The target was a bacterial Trm112 family protein.

Target sequence: MVAQALLDILVCPESKQELRPAEPGLLARLNGRMAAGTLINRGGEQVKESLEEGLVREDGRLLFPVRQNIPIMLIEEAIPLVD

Starting antibody Fv, with heavy (HC) and light (LC) chains each numbered sequentially: VH: EVQLVQSGAEVKKPGSSVKVSCKASGYTFRNYNISWVRQAPGQGLEWMGEILLLAGVIYYAQKFQGRVTITADESTSTAYMELSSLRSEDTAVYYCAREHAILPLGTDYWGQGTLVTVSS VL: NFMLTQPHSVSESPGKTVTISCTRSSGSIRPKYLQWYQQRPGSAPTTVIYRGTNRPSGVPDRFSGSIDSSSNSASLTISGLKTEDEADYYCQSLDTSVHAYVFGGGTKLTVL

In silico complex, binder last:
Amino acid sequence: MVAQALLDILVCPESKQELRPAEPGLLARLNGRMAAGTLINRGGEQVKESLEEGLVREDGRLLFPVRQNIPIMLIEEAIPLVD
Amino acid sequence: EVQLVQSGAEVKKPGSSVKVSCKASGYTFRNYNISWVRQAPGQGLEWMGEILLLAGVIYYAQKFQGRVTITADESTSTAYMELSSLRSEDTAVYYCAREHAILPLGTDYWGQGTLVTVSS
Amino acid sequence: NFMLTQPHSVSESPGKTVTISCTRSSGSIRPKYLQWYQQRPGSAPTTVIYRGTNRPSGVPDRFSGSIDSSSNSASLTISGLKTEDEADYYCQSLDTSVHAYVFGGGTKLTVL
Repeated sequence: MVAQALLDILVCPESKQELRPAEPGLLARLNGRMAAGTLINRGGEQVKESLEEGLVREDGRLLFPVRQNIPIMLIEEAIPLVD
Repeated sequence: EVQLVQSGAEVKKPGSSVKVSCKASGYTFRNYNISWVRQAPGQGLEWMGEILLLAGVIYYAQKFQGRVTITADESTSTAYMELSSLRSEDTAVYYCAREHAILPLGTDYWGQGTLVTVSS
Repeated sequence: NFMLTQPHSVSESPGKTVTISCTRSSGSIRPKYLQWYQQRPGSAPTTVIYRGTNRPSGVPDRFSGSIDSSSNSASLTISGLKTEDEADYYCQSLDTSVHAYVFGGGTKLTVL
């Protein structure tokens, strides 16, 4: 799990919005799309690893993957959640 | 050491443009946002806009939309602010400042300021 | 979208304590985006508080920041006032809805 102290610090590099931990239901839906080969990140790349954790942007429109408790704060690796 | 060194003072006529440079050194330029803040004589601080190099986006304060252009040259680690259609009320000291792209530590380093005087 | 309101001036004697307020006009005050800057005459501003309560390296611990959600305000408190603390002080925050930084109007601190 990402430590609360880190969550209190991190912001989106595109919008400076706050981030919150993704709920399990969202991660399950994204992992279903990952398994089906239909989950695409902002860089246009297919997401090929399951999402155990993620950080959702304040507006609910992006998720940043968390890998081995490390937030991946690269806009190209972020996952669009709408549209 | 981190430094932000701005171009020198300028005297301009109304209706002209000014372009202020801000040369960064001592850090990885693209990991920090560069903002522009001005201060008219005897007045407070006024945010003009910023460039978020890591994300490749630029934001402008509504007041300056259409008159201000913020750019950067990563090869020289230099940010620029250009203000067009100058008026006497644009007389101010113009500052650049940096802030970490993903850690909101506030603006930790400021340039020395560039006085722009607009007079006829 | 919102304004930050500060008193125009405050004064206090050396050795005493002063508190400068910063009240947000609409929406909840957000500590993560709340900074305080000190500006001595003729100088660029410097950061004295970031994220509402944190001091940068080199800032004396007699400078402290706090947040009061009930009054929707932030405060800068300077204890053990010194004559060198005489400066203008600005609070600042980010309006994430339109991505624009907002400064308070500034407070002139006089140390008498």

All structures and binding effects described here were computed, not measured.

## Variant 1

HC E50W was paired with LC R30Q. In the starting design, HC E50 in CDR-H2 formed a salt bridge with target K16, and LC R30 in CDR-L1 bridged target E18 and E58. The variant was predicted to bind far more weakly, so the start remained the incumbent. No reliable binding geometry emerged. Lost charge pairing was a plausible cause, although the swaps could not be judged separately.

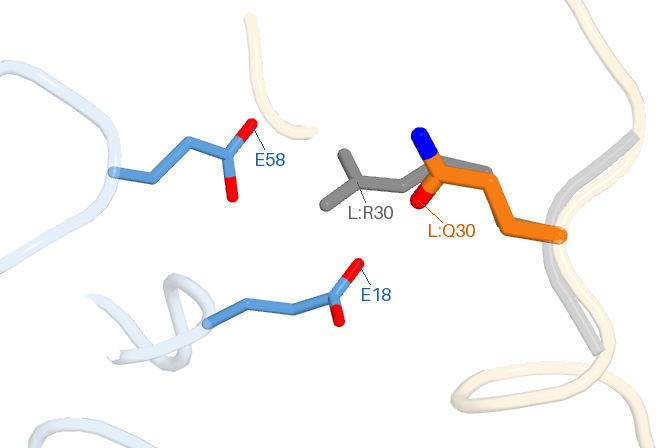
LC R30Q overlaid on the incumbent's pose near target E18 and E58, with the old side chain gray, the new one orange and target residues blue. Throughout, dashed lines are the polar contacts of just the one model drawn; the discussion ignores those that don't recur across predictions.

## Variant 2

LC Y101W replaced a CDR-L3 tyrosine that hydrogen-bonded to target K16. Predicted binding was essentially unchanged, and the swap was not kept. Tryptophan lay against target K16 without that bond, while some packing elsewhere on target I9 and K16 lapsed. The tyrosine hydroxyl therefore appeared dispensable.

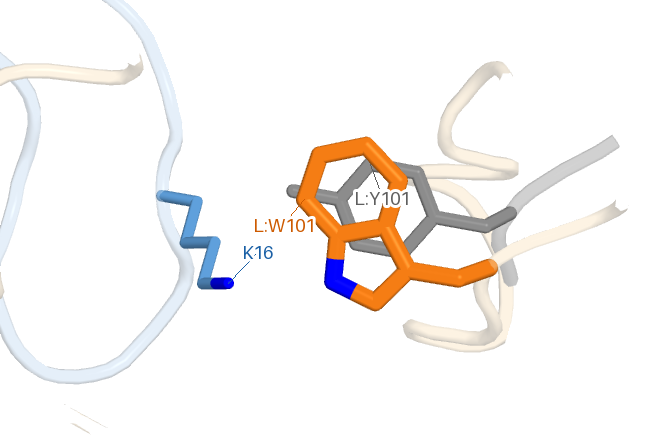
LC Y101W beside target K16.

## Variant 3

HC N33E altered a CDR-H1 residue that grazed target K16, and LC R51M replaced a CDR-L2 arginine resting against target I9. The result was expected to be a weaker binder and was set aside. The antibody shifted, with HC E33 forming a salt bridge to target R29 and LC M51 meeting target G60. Loss of the bridge from HC E50 to target K16, along with packing around target I9, probably outweighed these contacts.

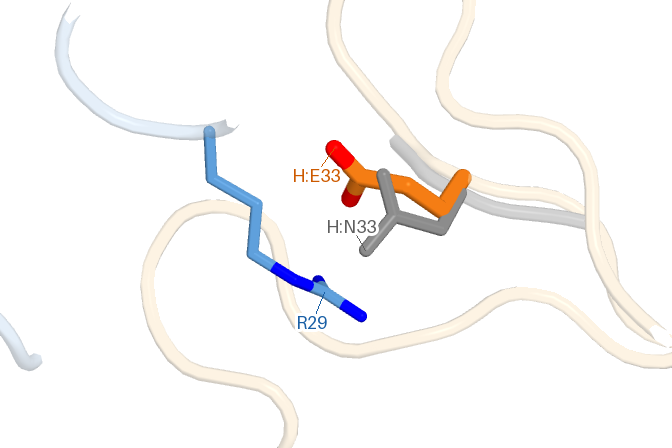
HC N33E and target R29, with the incumbent overlaid on the new pose.

## Variant 4

This variant combined HC Y59L and HC E99W. The CDR-H2 tyrosine had hydrogen-bonded to the backbone of target E14, and the CDR-H3 glutamate had formed a salt bridge with target K16. Much weaker binding was predicted, and the incumbent stood. The complex could not be modelled with confidence. Both swaps exchanged a polar partner for a hydrophobic group, and either may have been responsible.

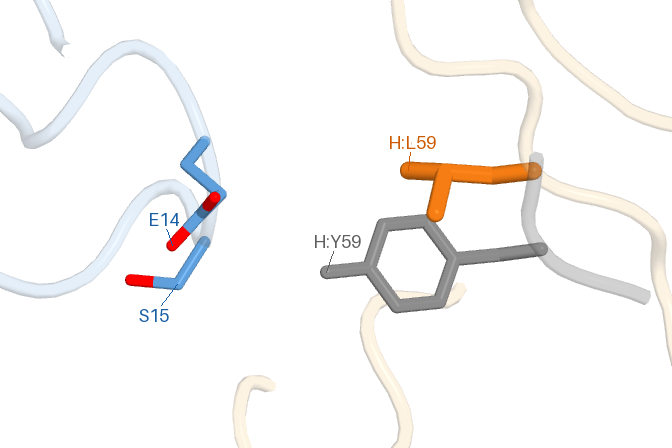
HC Y59L near target E14 and S15.

## Variant 5

HC N33D was introduced with LC A100D. HC N33 only brushed target K16, and LC A100 in CDR-L3 had no persistent target contact. The variant was predicted to bind more tightly and became the incumbent.

HC D33 formed a salt bridge with target K16, whereas LC D100 stayed unengaged. LC T96 also gained packing against target Q17, and HC I102 lost contact with target M73. An additional carboxylate beside the lysine was the likeliest explanation, but neither swap was tested alone.

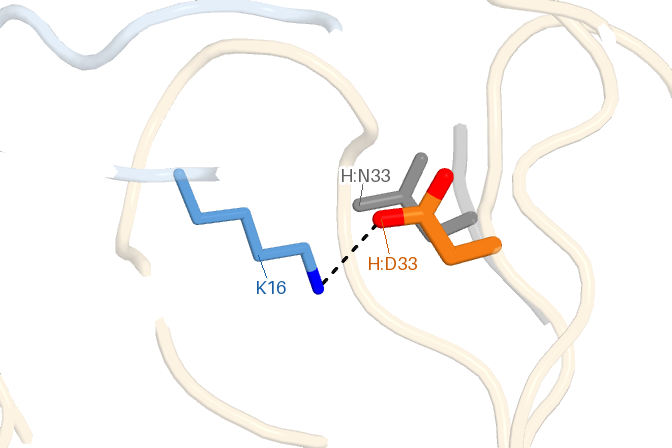
HC N33D beside target K16.

## Variant 6

LC R30G removed the side chain that lay against target E18 and formed salt bridges with target E18 and E58. This variant was expected to be a weaker binder and was dropped. Glycine made no lasting contact, and nearby LC K32 lost interactions with target L7, D8 and I9. New HC packing against target L10 and P13 apparently could not replace a positive charge facing the acidic patch.

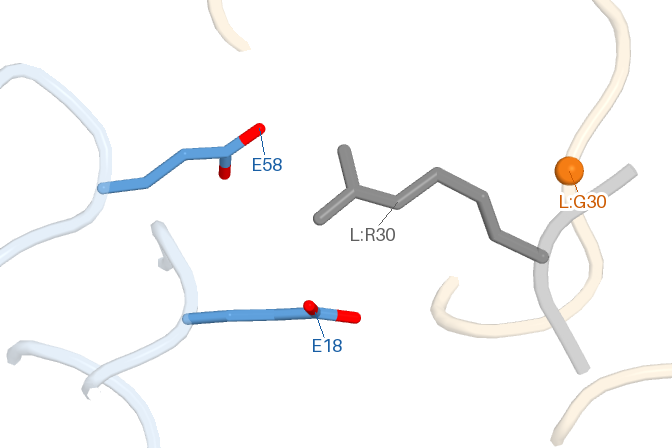
LC R30G with target E18 and E58.

## Variant 7

LC Y33F deleted the hydroxyl of a CDR-L1 tyrosine that rested against target K16 and E18 and hydrogen-bonded to their backbones. The antibody was predicted to bind more weakly, so tyrosine was retained. Phenylalanine preserved the packing and also reached target V11, but made no hydrogen bonds. The comparison suggested that the hydroxyl contributed something the ring alone could not.

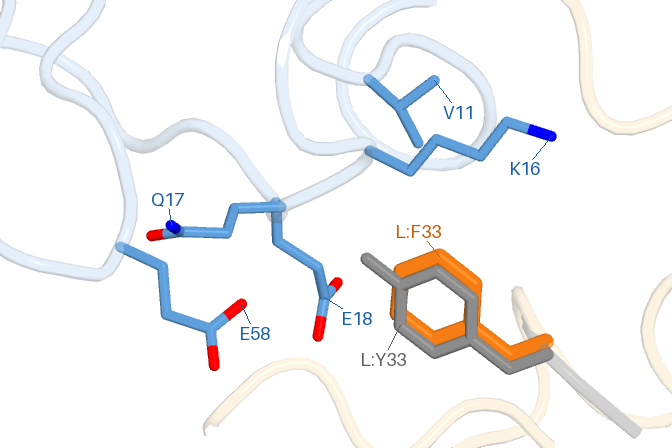
LC Y33F among target V11, K16, Q17, E18 and E58.

## Variant 8

LC Y101N put a small amide in place of the tyrosine hydrogen-bonded to target K16. Expected to be a stronger binder, this variant became the incumbent. Asparagine itself made no sustained target contact, but HC L54 gained packing against target P13, as did HC I102 against target L10 and M73. LC K32 lost its bond to the backbone of target L7.

Local contacts did not explain the gain. Since bulky tryptophan had been neutral here, a smaller residue may have helped indirectly by letting the HC loops settle.

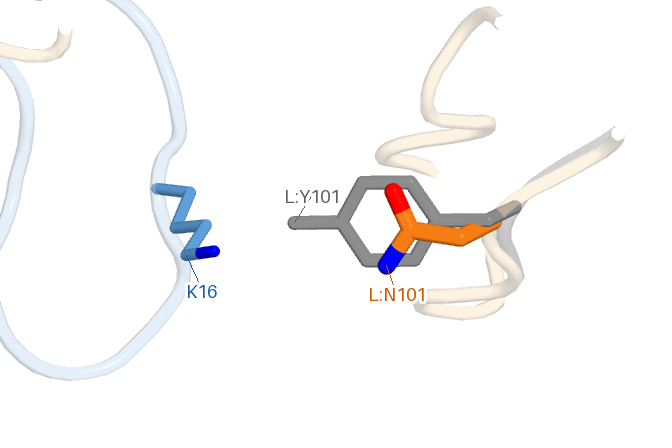
LC Y101N near target K16.

## Variant 9

HC A101V and HC P104Q both lay in CDR-H3, where the alanine skimmed target V11, C12 and P13 and the proline sat against target V11. The variant was predicted to bind about as tightly as the incumbent and was not adopted. HC V101 contacted target P13, while HC Q104 kept the target V11 contact and added a main-chain hydrogen bond to target I9. Lost packing of HC L54 with target P13 and HC L103 with target L10 may have offset these gains.

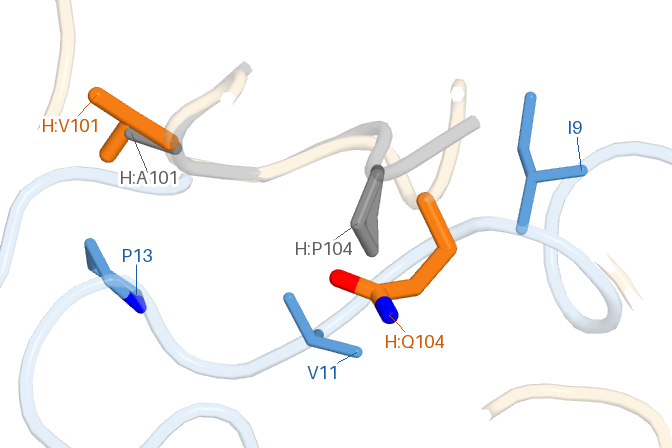
HC P104Q and HC A101V with target I9, V11 and P13.

## Variant 10

HC Y59S accompanied HC I102M. The tyrosine bonded to the backbone of target E14. The CDR-H3 isoleucine nestled among target L10, P13 and M73 and shared a main-chain hydrogen bond with target V11. The pair was predicted to bind far more weakly and was discarded.

HC M102 retained these contacts except the one with target L10, but HC S59 disengaged, and HC E50 lost its salt bridge to target K16. A loosened hold on the target's E14 to K16 segment was a likely cause, though each swap's share was unresolved.

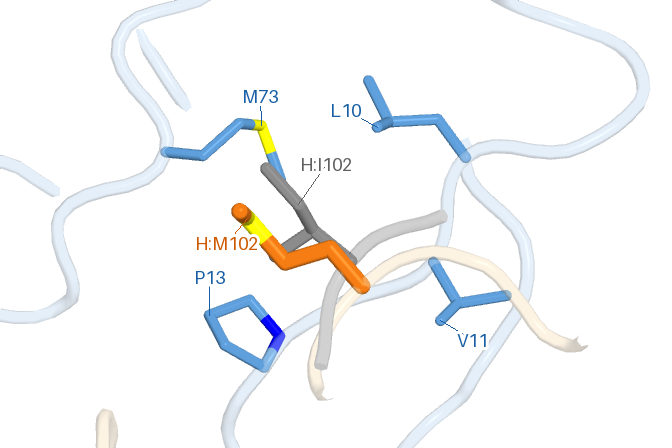
HC I102M among target L10, V11, P13 and M73.

## Variant 11

LC Y33N was combined with LC H99L. The tyrosine lay against target K16 and E18 and bonded to their backbones, while the CDR-L3 histidine contacted target K16 and bonded to the backbone of target S15. A much weaker binder was expected, leaving the incumbent in place. LC N33 no longer engaged the target, LC L99 kept only the packing, and LC T96 lost its hydrogen bond to target E58. Together, the swaps probably deprived the target loop's backbone of polar partners.

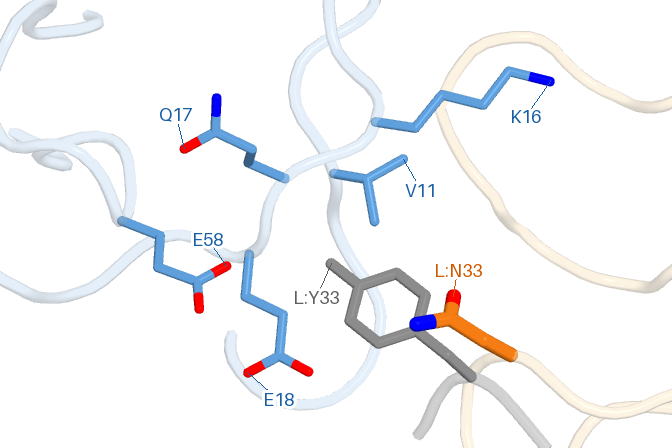
LC Y33N with target V11, K16, Q17, E18 and E58.

## Variant 12

HC P104N, made alone, replaced the proline lying against target V11. Tighter binding was predicted, and the swap was carried into a new incumbent. Asparagine preserved that contact and formed a main-chain hydrogen bond with target I9, although packing lapsed between HC L103 and target L10 and between LC K32 and target E18.

Unlike proline, asparagine has a backbone NH to donate, which plausibly helped. Glutamine had made the same bond in variant 9 without a net gain, so its longer side chain or the accompanying HC A101V may have carried a cost.

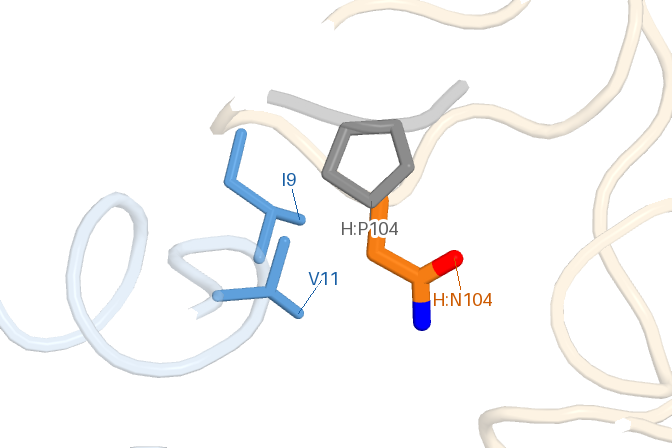
HC P104N beside target I9 and V11.

## Variant 13

HC A101L and LC Y33Q were tested together. The alanine lightly touched target V11, C12 and P13, and the tyrosine bonded to the backbones of target K16 and E18 while resting on the latter. The variant was predicted to bind much more weakly and was not kept. HC L101 reached target P13, but LC Q33 made only glancing contacts, and LC K32 lost its salt bridge to target E18. Glutamine apparently could not reproduce tyrosine's reach and shape, although the leucine may also have contributed.

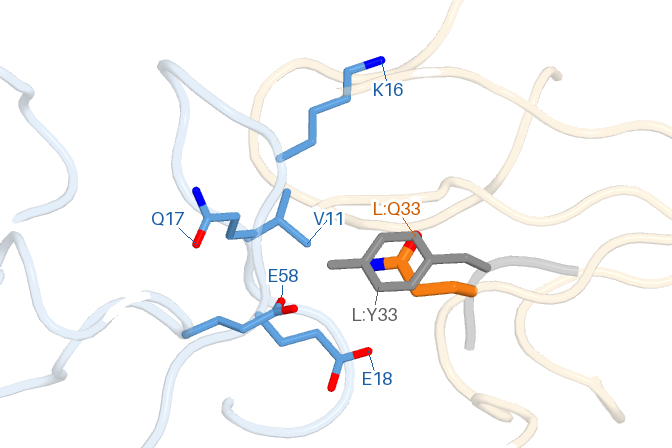
LC Y33Q among target V11, K16, Q17, E18 and E58.

## Variant 14

HC L53P changed a CDR-H2 residue with no regular target contact. Predicted affinity stayed about level, and the incumbent was retained. Proline likewise remained out of contact, and HC V57 lost its packing against target E14. The position seemed to contribute little directly.

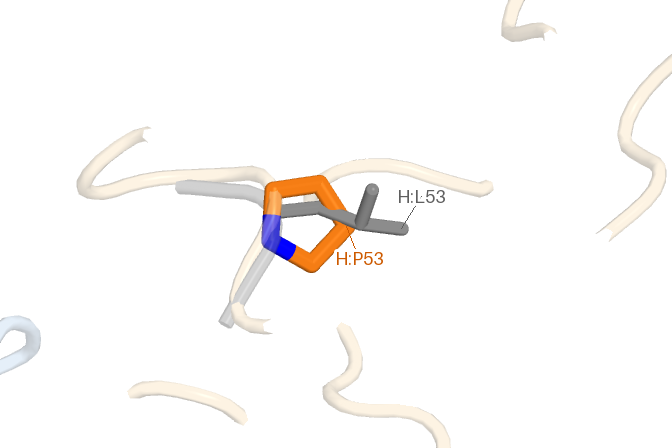
HC L53P, with no target residue near enough to be shown.

## Variant 15

LC K32Y replaced the CDR-L1 lysine that formed salt bridges with target D8 and E18. This single swap was expected to give a far weaker binder and was rejected. The antibody could not be placed reliably on the target. A bulky, neutral ring was presumably a poor substitute for a flexible cation between acidic side chains.

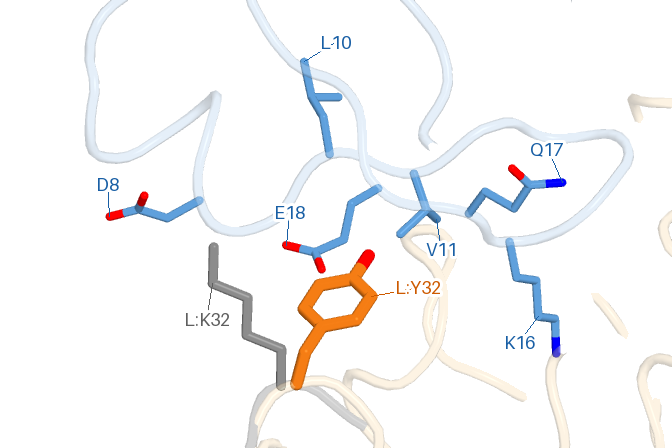
LC K32Y overlaid on the incumbent's pose near target D8, L10, V11, K16, Q17 and E18.

## Variant 16

HC Y59N and LC K32H altered the tyrosine bonded to the backbone of target E14 and the lysine bridging target D8 and E18. The combination was predicted to bind more weakly, and neither swap was kept. HC N59 fell out of contact, while LC H32 lay against target E18 and hydrogen-bonded to it and to the backbone of target K16. LC Y33 lost its own bond to that backbone. Largely neutral histidine may have replaced lysine only in part, but its effect was not separable from the loss of HC Y59.

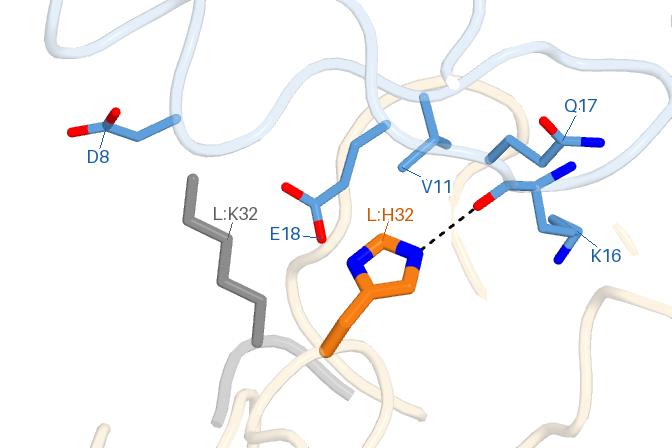
LC K32H with target D8, V11, K16, Q17 and E18.

## Variant 17

LC R51L was paired with LC L94T. The arginine had rested against target I9, and the CDR-L3 leucine against target K16. The variant was expected to be a much weaker binder, so the incumbent stood. The antibody moved, leaving LC L51 grazing target D59 and G60 and LC T94 without a stable partner. HC E50 also lost its salt bridge to target K16. One or both original side chains probably helped to hold the binding orientation.

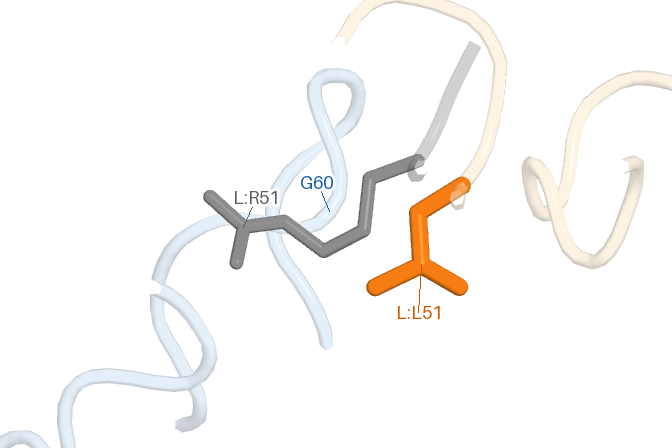
LC R51L and target G60, with the incumbent overlaid on the new pose.

## Final design and target preferences

Variant 12 was the best design overall and was predicted to bind far more tightly than the start. It carried HC N33D, HC P104N, LC A100D and LC Y101N, and its interface was modelled with confidence.

Final sequence: VH: EVQLVQSGAEVKKPGSSVKVSCKASGYTFRNYDISWVRQAPGQGLEWMGEILLLAGVIYYAQKFQGRVTITADESTSTAYMELSSLRSEDTAVYYCAREHAILNLGTDYWGQGTLVTVSS VL: NFMLTQPHSVSESPGKTVTISCTRSSGSIRPKYLQWYQQRPGSAPTTVIYRGTNRPSGVPDRFSGSIDSSSNSASLTISGLKTEDEADYYCQSLDTSVHDNVFGGGTKLTVL

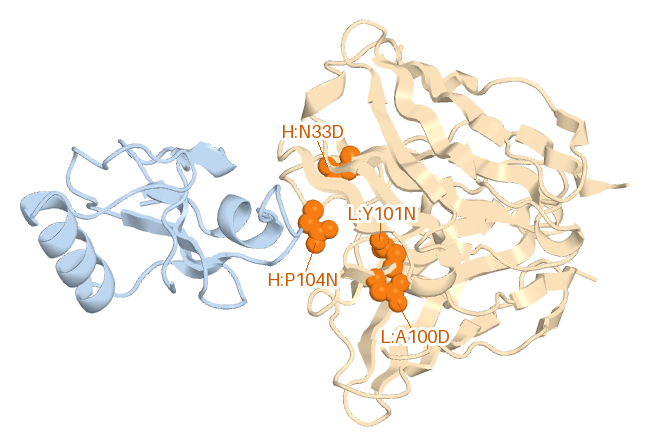
The final complex, with the target pale blue, the antibody pale orange and side chains that differ from the start as orange spheres.

The predictions favored matching the target's charges. Acidic HC D33, E50 and E99 surrounded target K16, while basic LC R30 paired with target E18 and E58, and LC K32 with target D8 and E18. They also favored polar aromatic residues along the target loop's backbone, most clearly LC Y33, with HC Y59 and LC H99 supported only by paired swaps.

Nonpolar contact came from HC I102 against target P13 and M73, from HC L103, HC L105 and the long LC R51 side chain against target I9, and from LC L94 against target K16. Asparagine was preferred at HC 104, where it allowed a main-chain bond to target I9, and at LC 101, where an aromatic ring was unnecessary.

The predictions disfavored removing the CDR-L1 positive charges or the LC Y33 hydroxyl. They also disfavored combinations that put tryptophan in place of the acids around target K16, replaced HC Y59 or shortened LC R51. New hydrophobic contacts generally did not compensate for lost salt bridges and backbone hydrogen bonds at these positions.